# Minibinder design against an Rrf2 family transcriptional regulator

The target is an Rrf2 family transcriptional regulator from Alphaproteobacteria.

Target sequence: MLSQQSRYALKALIHLASRNPEKPHPTAEIASACNVPRKFLEAILLDLKVAGLVHSTRGKLGGYSLARSPQSITFGDVIRVTDGPLALLHCASKKFYRRCLDCPDEQACQLRAIMIEARDKLSAVLDNRSLADAMNGGAGGILDDQTAPLET

Starting binder sequence: DEFFEFFAYRALKRFQGFVELGEDPELREEYAELAREQGEELLRHLERPEFARLPPELRREVRRAVRRYRRQ

Computed backbone of the complex, before any changes:
Amino acid sequence: MLSQQSRYALKALIHLASRNPEKPHPTAEIASACNVPRKFLEAILLDLKVAGLVHSTRGKLGGYSLARSPQSITFGDVIRVTDGPLALLHCASKKFYRRCLDCPDEQACQLRAIMIEARDKLSAVLDNRSLADAMNGGAGGILDDQTAPLET
Amino acid sequence: DEFFEFFAYRALKRFQGFVELGEDPELREEYAELAREQGEELLRHLERPEFARLPPELRREVRRAVRRYRRQ
């Protein structure tokens, strides 16, 4: 379901949000802290920068910082950057009956309809959860002392 | 389709970004290799029939990036 790139992007952004989100953090620091291969992280941070979710600063004290507050960046925002349209979105958008002509057979068109419903429900959930929510433990709460999310 | 456009745009921006980062002498070789990987990806996108259906500005930028890549 969630791609490896999306997982790494979320880990990196939560790290930035948790540690002085306005100061630049070198890529090597983020990679080490998140246990993410540096090559993947370099590509992911560029994707996030292009999307306006992080800023880069050049120089020895440079690195990446959040471009917006953690409360304003949703999980959906991040996943759309790293995986593109949530895997089921545009091939199954409005007027899907027209798309069946050039795409998979009739059975694939029926699968698209189900995937549209699933995508819409998933998007609703992911667009209501911010990076700030993940920094805090529990549902919409706080990551107090980095305890497990569901303590209840 | 939208996935082709998404990956073409991503490869373009990754190529441009790695080229720019490779201007730092300490990281030049690492970012040059990363840029080369994205340059090869852009060449593959250029050869696909779907390329003709991309927005004109994106097609122009991909072609410009490929020309830059080939000069390396």

All structures and changes in binding described here are computed predictions, and none has been checked by measurement.

## Helix 1 and the loop that follows it

Round 1 makes two mutations in the binder, F6→M and E30→T. F6, in helix 1, lies against target V81, D83, G84 and P85, while E30, in helix 2, sits near the like-charged target E42. The predicted verdict is detrimental relative to the incumbent, the best design so far, which here is the starting binder. The variant cannot be placed reliably on the target. Losing a flat ring from that surface may be responsible, but the two mutations cannot be separated here.

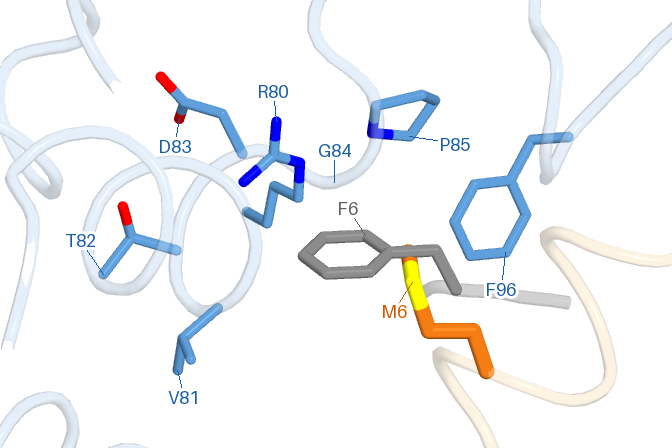
Binder F6→M beside target V81, D83, G84 and P85, with the old side chain in gray, the new one in orange and target residues in blue. Dashes in these pictures mark polar contacts in a single prediction; some don't hold up in repeat predictions, and the text doesn't count them.

Round 2 makes L27→D in the binder loop after helix 1, where the leucine has no stable contact with the target. Carrying this mutation, the binder is predicted to bind more strongly than the incumbent. The aspartate has no stable contact either, so the interface does not explain the gain, though a loop may accommodate a small polar residue better than a leucine. D27 is carried forward.

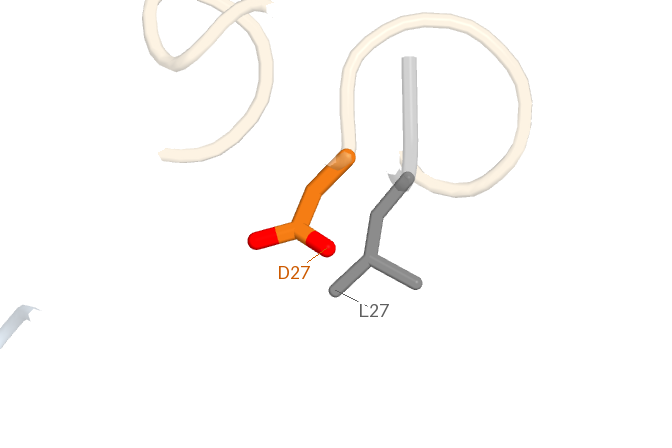
Binder L27→D, with no target residue near enough to draw.

Round 3 combines G17→L in helix 1 with E26→F in the loop. Binder G17 only grazes target L46, and E26 has no lasting contact. Predicted affinity falls far below the incumbent's, and no dependable binding pose emerges. A leucine may be too bulky where glycine lets the helix approach the target, although the new loop phenylalanine could also be at fault.

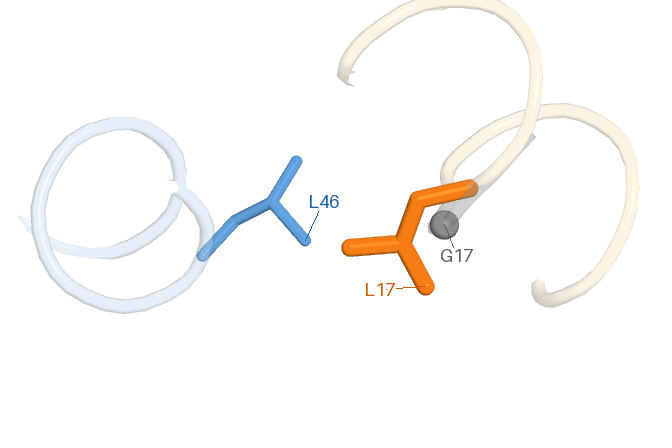
Binder G17→L next to target L46.

Round 4 makes E30→D, shortening the binder's acidic side chain near target E42. The modelled verdict is inconsequential, and the incumbent stays. D30 is no longer close to that like charge, but it makes no stable contact of its own. Simply withdrawing the charge seems to offer little.

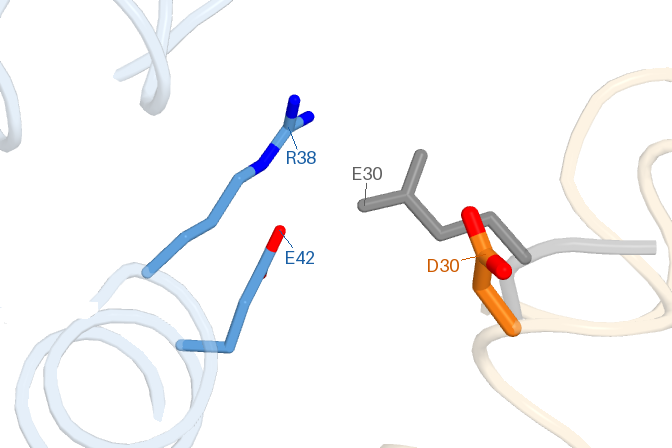
Binder E30→D with target R38 and E42.

Round 5 makes F3→W and R14→M, both in helix 1. Binder F3 lightly brushes target D83, P85 and A87. R14 hydrogen-bonds to target Q5, rests on A43 and forms a salt bridge with D47. With both mutations, the binder is expected to bind far more weakly than the incumbent, and its position on the target becomes uncertain. Methionine can supply neither of the arginine's polar interactions, a plausible cause, but the larger ring at position 3 may also contribute.

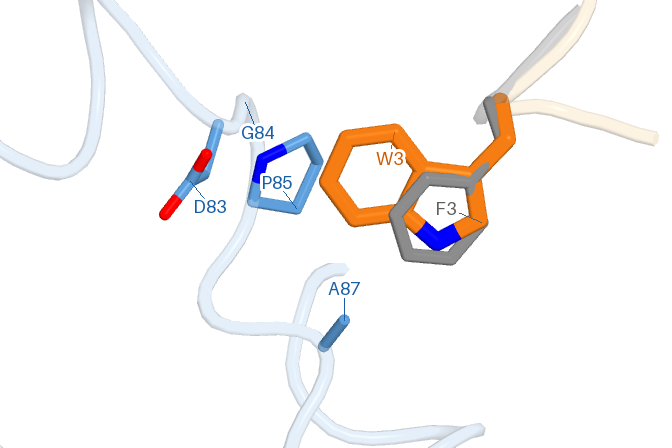
Binder F3→W overlaid on the earlier design's pose, with target D83, G84, P85 and A87.

## The target helix from R38 to D47

Round 6 pairs F18→H in helix 1 with L34→R in helix 2. Binder F18 packs against target E42, A43 and L46, and L34 against target K39 and E42. The affinity prediction is a steep decline from the incumbent, with no convincing pose. Histidine is smaller and more polar than phenylalanine, and arginine would bring positive charge close to target K39, so either could disrupt this patch.

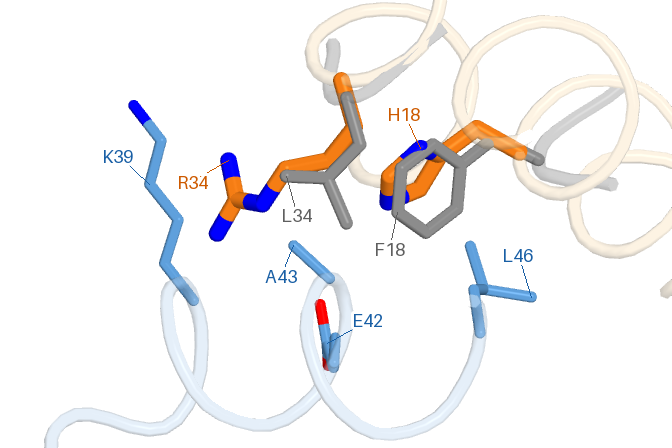
Binder L34→R and F18→H with target K39, E42, A43 and L46.

Round 7 makes E30→F and L34→M in helix 2. Binder E30 is the acid near target E42, and L34 leans on target K39 and E42. The computed verdict is beneficial, and both mutations join the incumbent. F30 packs against target R38 and E42, while M34 stays on K39. Binder D27 gains a salt bridge to target R38, and binder R10 loses a hydrogen bond to the backbone of target T82. A ring lying on the hydrocarbon stems of charged side chains may add packing that D30 could not, though neither mutation is tested alone.

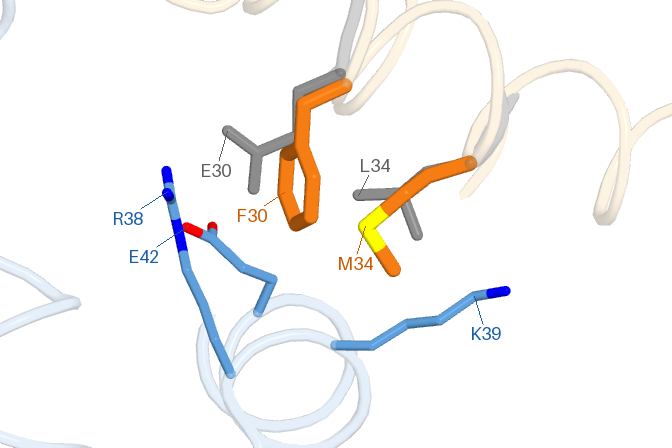
Binder E30→F and L34→M with target R38, K39 and E42.

Round 8 makes R10→L and R14→Y in helix 1. Both binder arginines hydrogen-bond to target Q5. R10 also lies against target D47, while R14 forms a salt bridge with D47 and touches A43. Carrying the pair, the binder has a much weaker predicted interaction than the incumbent and finds no well-defined pose. Removing both positive charges probably leaves target D47 poorly partnered, though the share of each mutation is unknown.

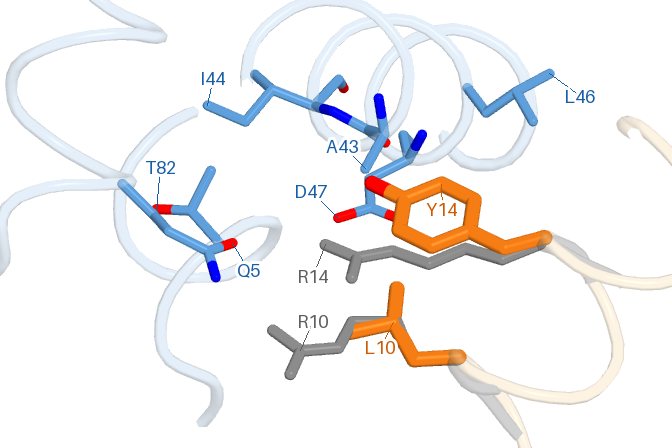
Binder R14→Y and R10→L overlaid on the earlier design's pose, with target Q5, A43, D47 and T82.

Round 9 makes F3→L and F18→S. In the incumbent, binder F3 rests on target F96, and F18 covers target E42, A43 and L46. Predicted affinity drops sharply. L3 finds new packing on target P85 and L86, but S18 only just reaches L46, and contact with target K39 passes from binder M34 to F30. The lost coverage at position 18 is the likelier cause, although it is not isolated.

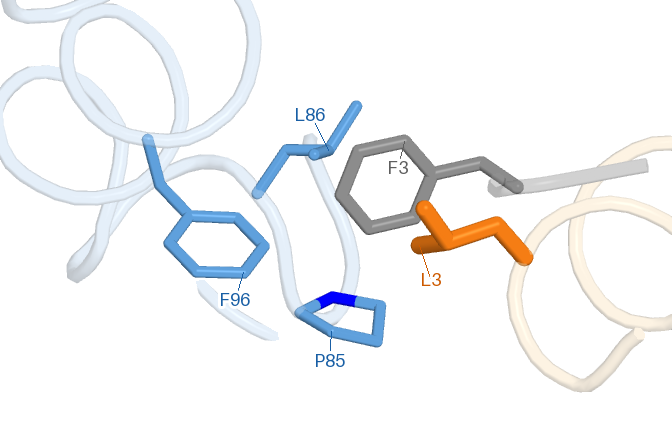
Binder F3→L with target P85, L86 and F96.

## The edges of the interface and the outer helices

Round 10 makes R68→E, reversing a charge in binder helix 4 that has no stable target contact. The predicted verdict is neutral, so the mutation is not kept. E68 also makes no contact, and the position is probably too remote for its charge to matter.

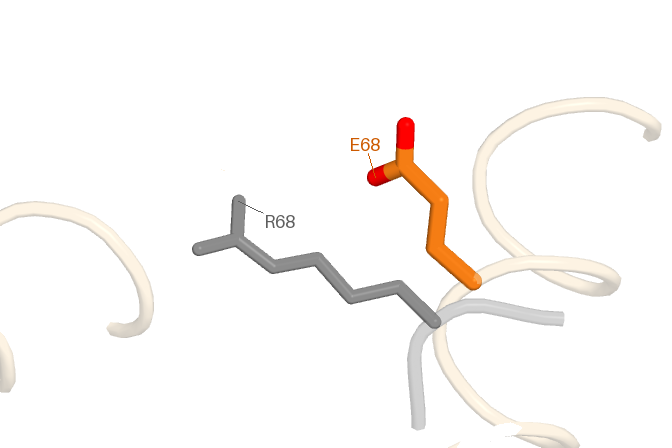
Binder R68→E, with no target residue within drawing range.

Round 11 makes L21→M in helix 1 and Y31→F in helix 2. Binder L21 skims target E42, while Y31 packs against E42 and hydrogen-bonds to both it and target R38. With these mutations, the modelled interaction is stronger than the incumbent's, and both are carried forward. M21 lightly touches target L46 and Y64, F31 keeps the packing on E42, and binder R14 gains contact with target L46. The tyrosine's hydrogen bonds appear dispensable, perhaps because they barely repay the cost of taking polar groups out of water. The gain cannot be assigned to either mutation alone.

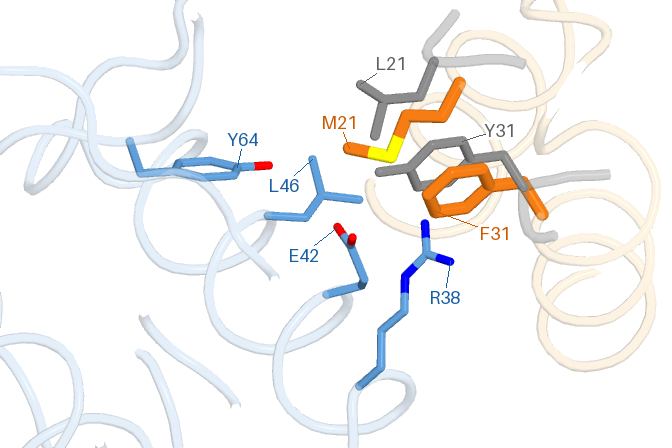
Binder Y31→F and L21→M with target R38, E42, L46 and Y64.

Round 12 makes E50→D in binder helix 3, where the glutamate has no persistent target contact. Predicted affinity shows no real departure from the incumbent, which stays. D50 keeps the charge and likewise engages nothing, consistent with a position that contributes little to the interface.

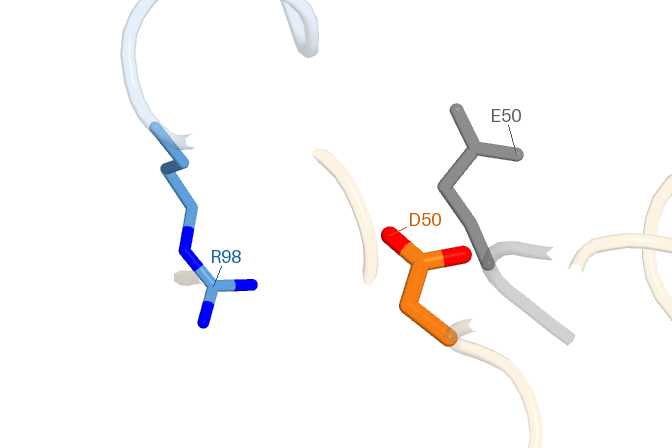
Binder E50→D with target R98.

Round 13 combines D24→T in the binder's loop with V62→F in helix 4. Neither original residue holds a contact with the target. The computed verdict is inconsequential, and neither mutation is retained. T24 brushes target R58, F62 makes no contact, and binder E20 loses its salt bridge to R58. That bridge may be worth little, or its loss may be offset by the other changes.

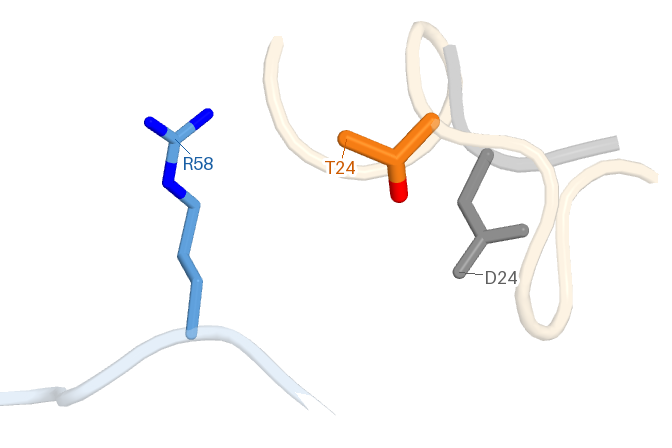
Binder D24→T beside target R58.

## The target surface around Q5 and V81 to G84

Round 14 makes F6→M by itself. Binder F6 sits on target V81, D83 and G84. Carrying methionine, the binder is predicted to bind far more weakly than the incumbent, and no reliable pose is found. This isolates a mutation that round 1 tested in a pair. Target G84 has no side chain, so this stretch probably suits a broad, rigid ring lying against the backbone better than a narrow, flexible chain.

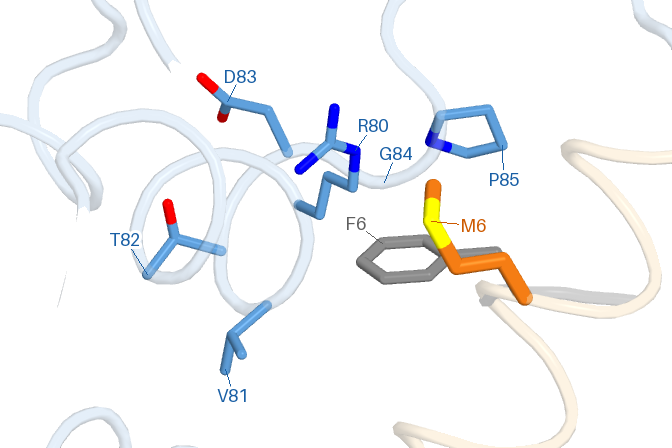
Binder F6→M overlaid on the earlier design's pose, with target V81, D83, G84 and P85.

Round 15 makes R10→K. In the current incumbent, binder R10 lies against target D47 and hydrogen-bonds to Q5 and the backbone of T82. Expected affinity is about level with the incumbent's, so arginine stays. K10 keeps the D47 packing and the T82 bond, loses the Q5 bond and gains a salt bridge with D47. Binder Y9 also loses contact with target V50. The exchanges seem to balance, suggesting that either long, positive side chain can serve here.

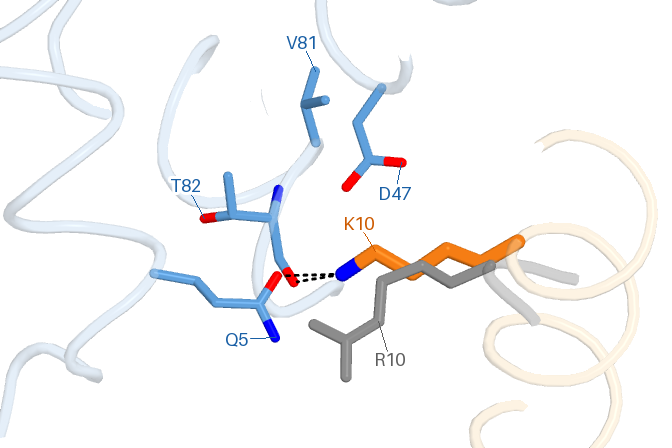
Binder R10→K with target Q5, D47, V81 and T82.

## Around target R38, E42 and P85

Round 16 makes D27→E and F31→K. Binder D27 forms a salt bridge with target R38, and F31 packs against target E42. The predicted verdict is strongly detrimental. E27 keeps the bridge but comes close to the like-charged E42, while K31 hardly reaches E42 and forms no salt bridge with it. Repulsion and lost ring packing could both contribute. An opposite charge nearby does not guarantee an ion pair.

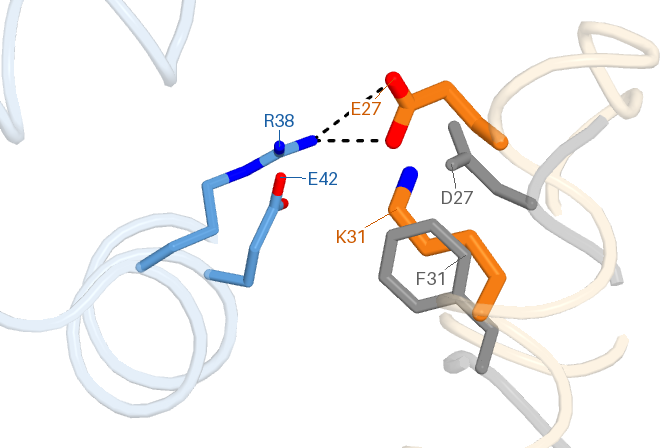
Binder D27→E and F31→K with target R38 and E42.

Round 17 makes F18→Y, adding a hydroxyl to the binder ring that covers target E42, A43 and L46. With this single mutation, the modelled interaction is much weaker than the incumbent's. Y18 keeps A43 and L46 but loses E42. Binder R10 loses its hold on target Q5 and D47, and contact with L46 is lost by binder R14 and gained by M21. The site may have no room for the hydroxyl, forcing a shift that spreads along helix 1.

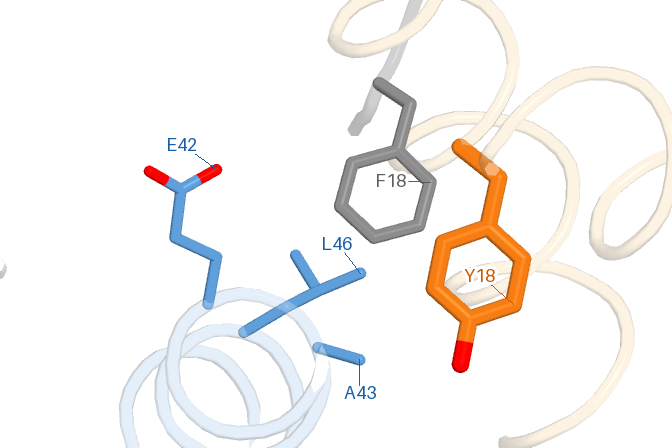
Binder F18→Y with target E42, A43 and L46.

Round 18 makes F18→V and D27→K. Binder F18 spans target E42, A43 and L46, and D27 pairs with target R38. Predicted affinity declines greatly from the incumbent, and the variant has no trustworthy pose. Valine is probably too short to cover the ring's patch, and lysine would face R38 with a like charge. Either could account for the result.

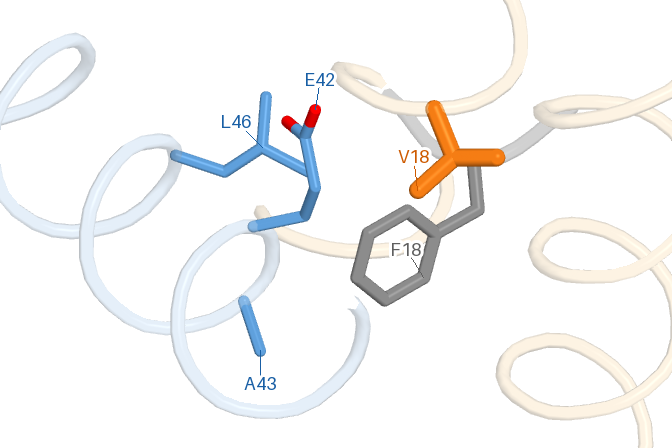
Binder F18→V with target E42, A43 and L46.

Round 19 makes F3→D and D27→G. Binder F3 now packs against target P85 and H90, and D27 holds the salt bridge to target R38. The computed verdict is detrimental, so the incumbent stands. Neither D3 nor G27 keeps a stable target contact. The decline plausibly reflects lost packing at one end of the interface and a lost ion pair at the other, in unknown proportions.

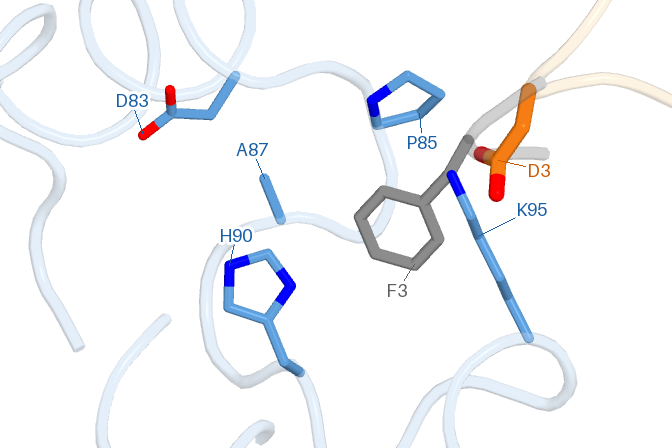
Binder F3→D with target D83, P85, A87 and H90.

## What the predictions favor

The best design is the incumbent from round 11, which carries L21→M, L27→D, E30→F, Y31→F and L34→M. It is predicted to bind far better than the starting binder, and its interface is modelled with confidence.

Final binder sequence: DEFFEFFAYRALKRFQGFVEMGEDPEDREFFAEMAREQGEELLRHLERPEFARLPPELRREVRRAVRRYRRQ

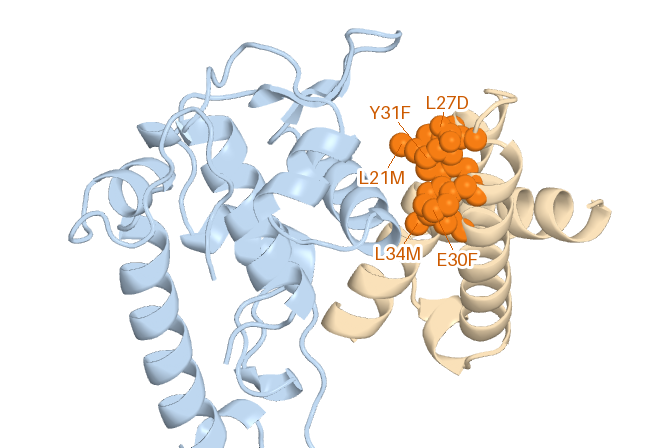
The whole final complex, with the target in pale blue, the binder in pale orange and side chains that differ from the start as orange spheres.

The predictions favor two phenylalanine anchors in binder helix 1: F6 on target V81, D83 and G84, and F18 on target E42, A43 and L46. These have the clearest evidence, since F6→M and F18→Y each cause a large predicted loss alone. Between them, long positive side chains suit target Q5 and D47. Binder position 10 accepts arginine or lysine, while position 14 is best left as arginine, although it is only ever replaced alongside another mutation.

Against target R38, K39 and E42, the models favor nonpolar packing from binder F30, F31 and M34, with a short acid at position 27 to pair with R38. Binder F3 offers further packing near target P85, though its partners vary between models. The mutations tried in helices 3 and 4 make little predicted difference.

The predictions argue against altering either anchor or removing both positive charges near target D47. With less certainty, because the evidence comes from paired mutations, they also disfavor bulk at binder position 17, a charge at positions 3, 31 or 34, and lengthening, removing or reversing the acid at position 27.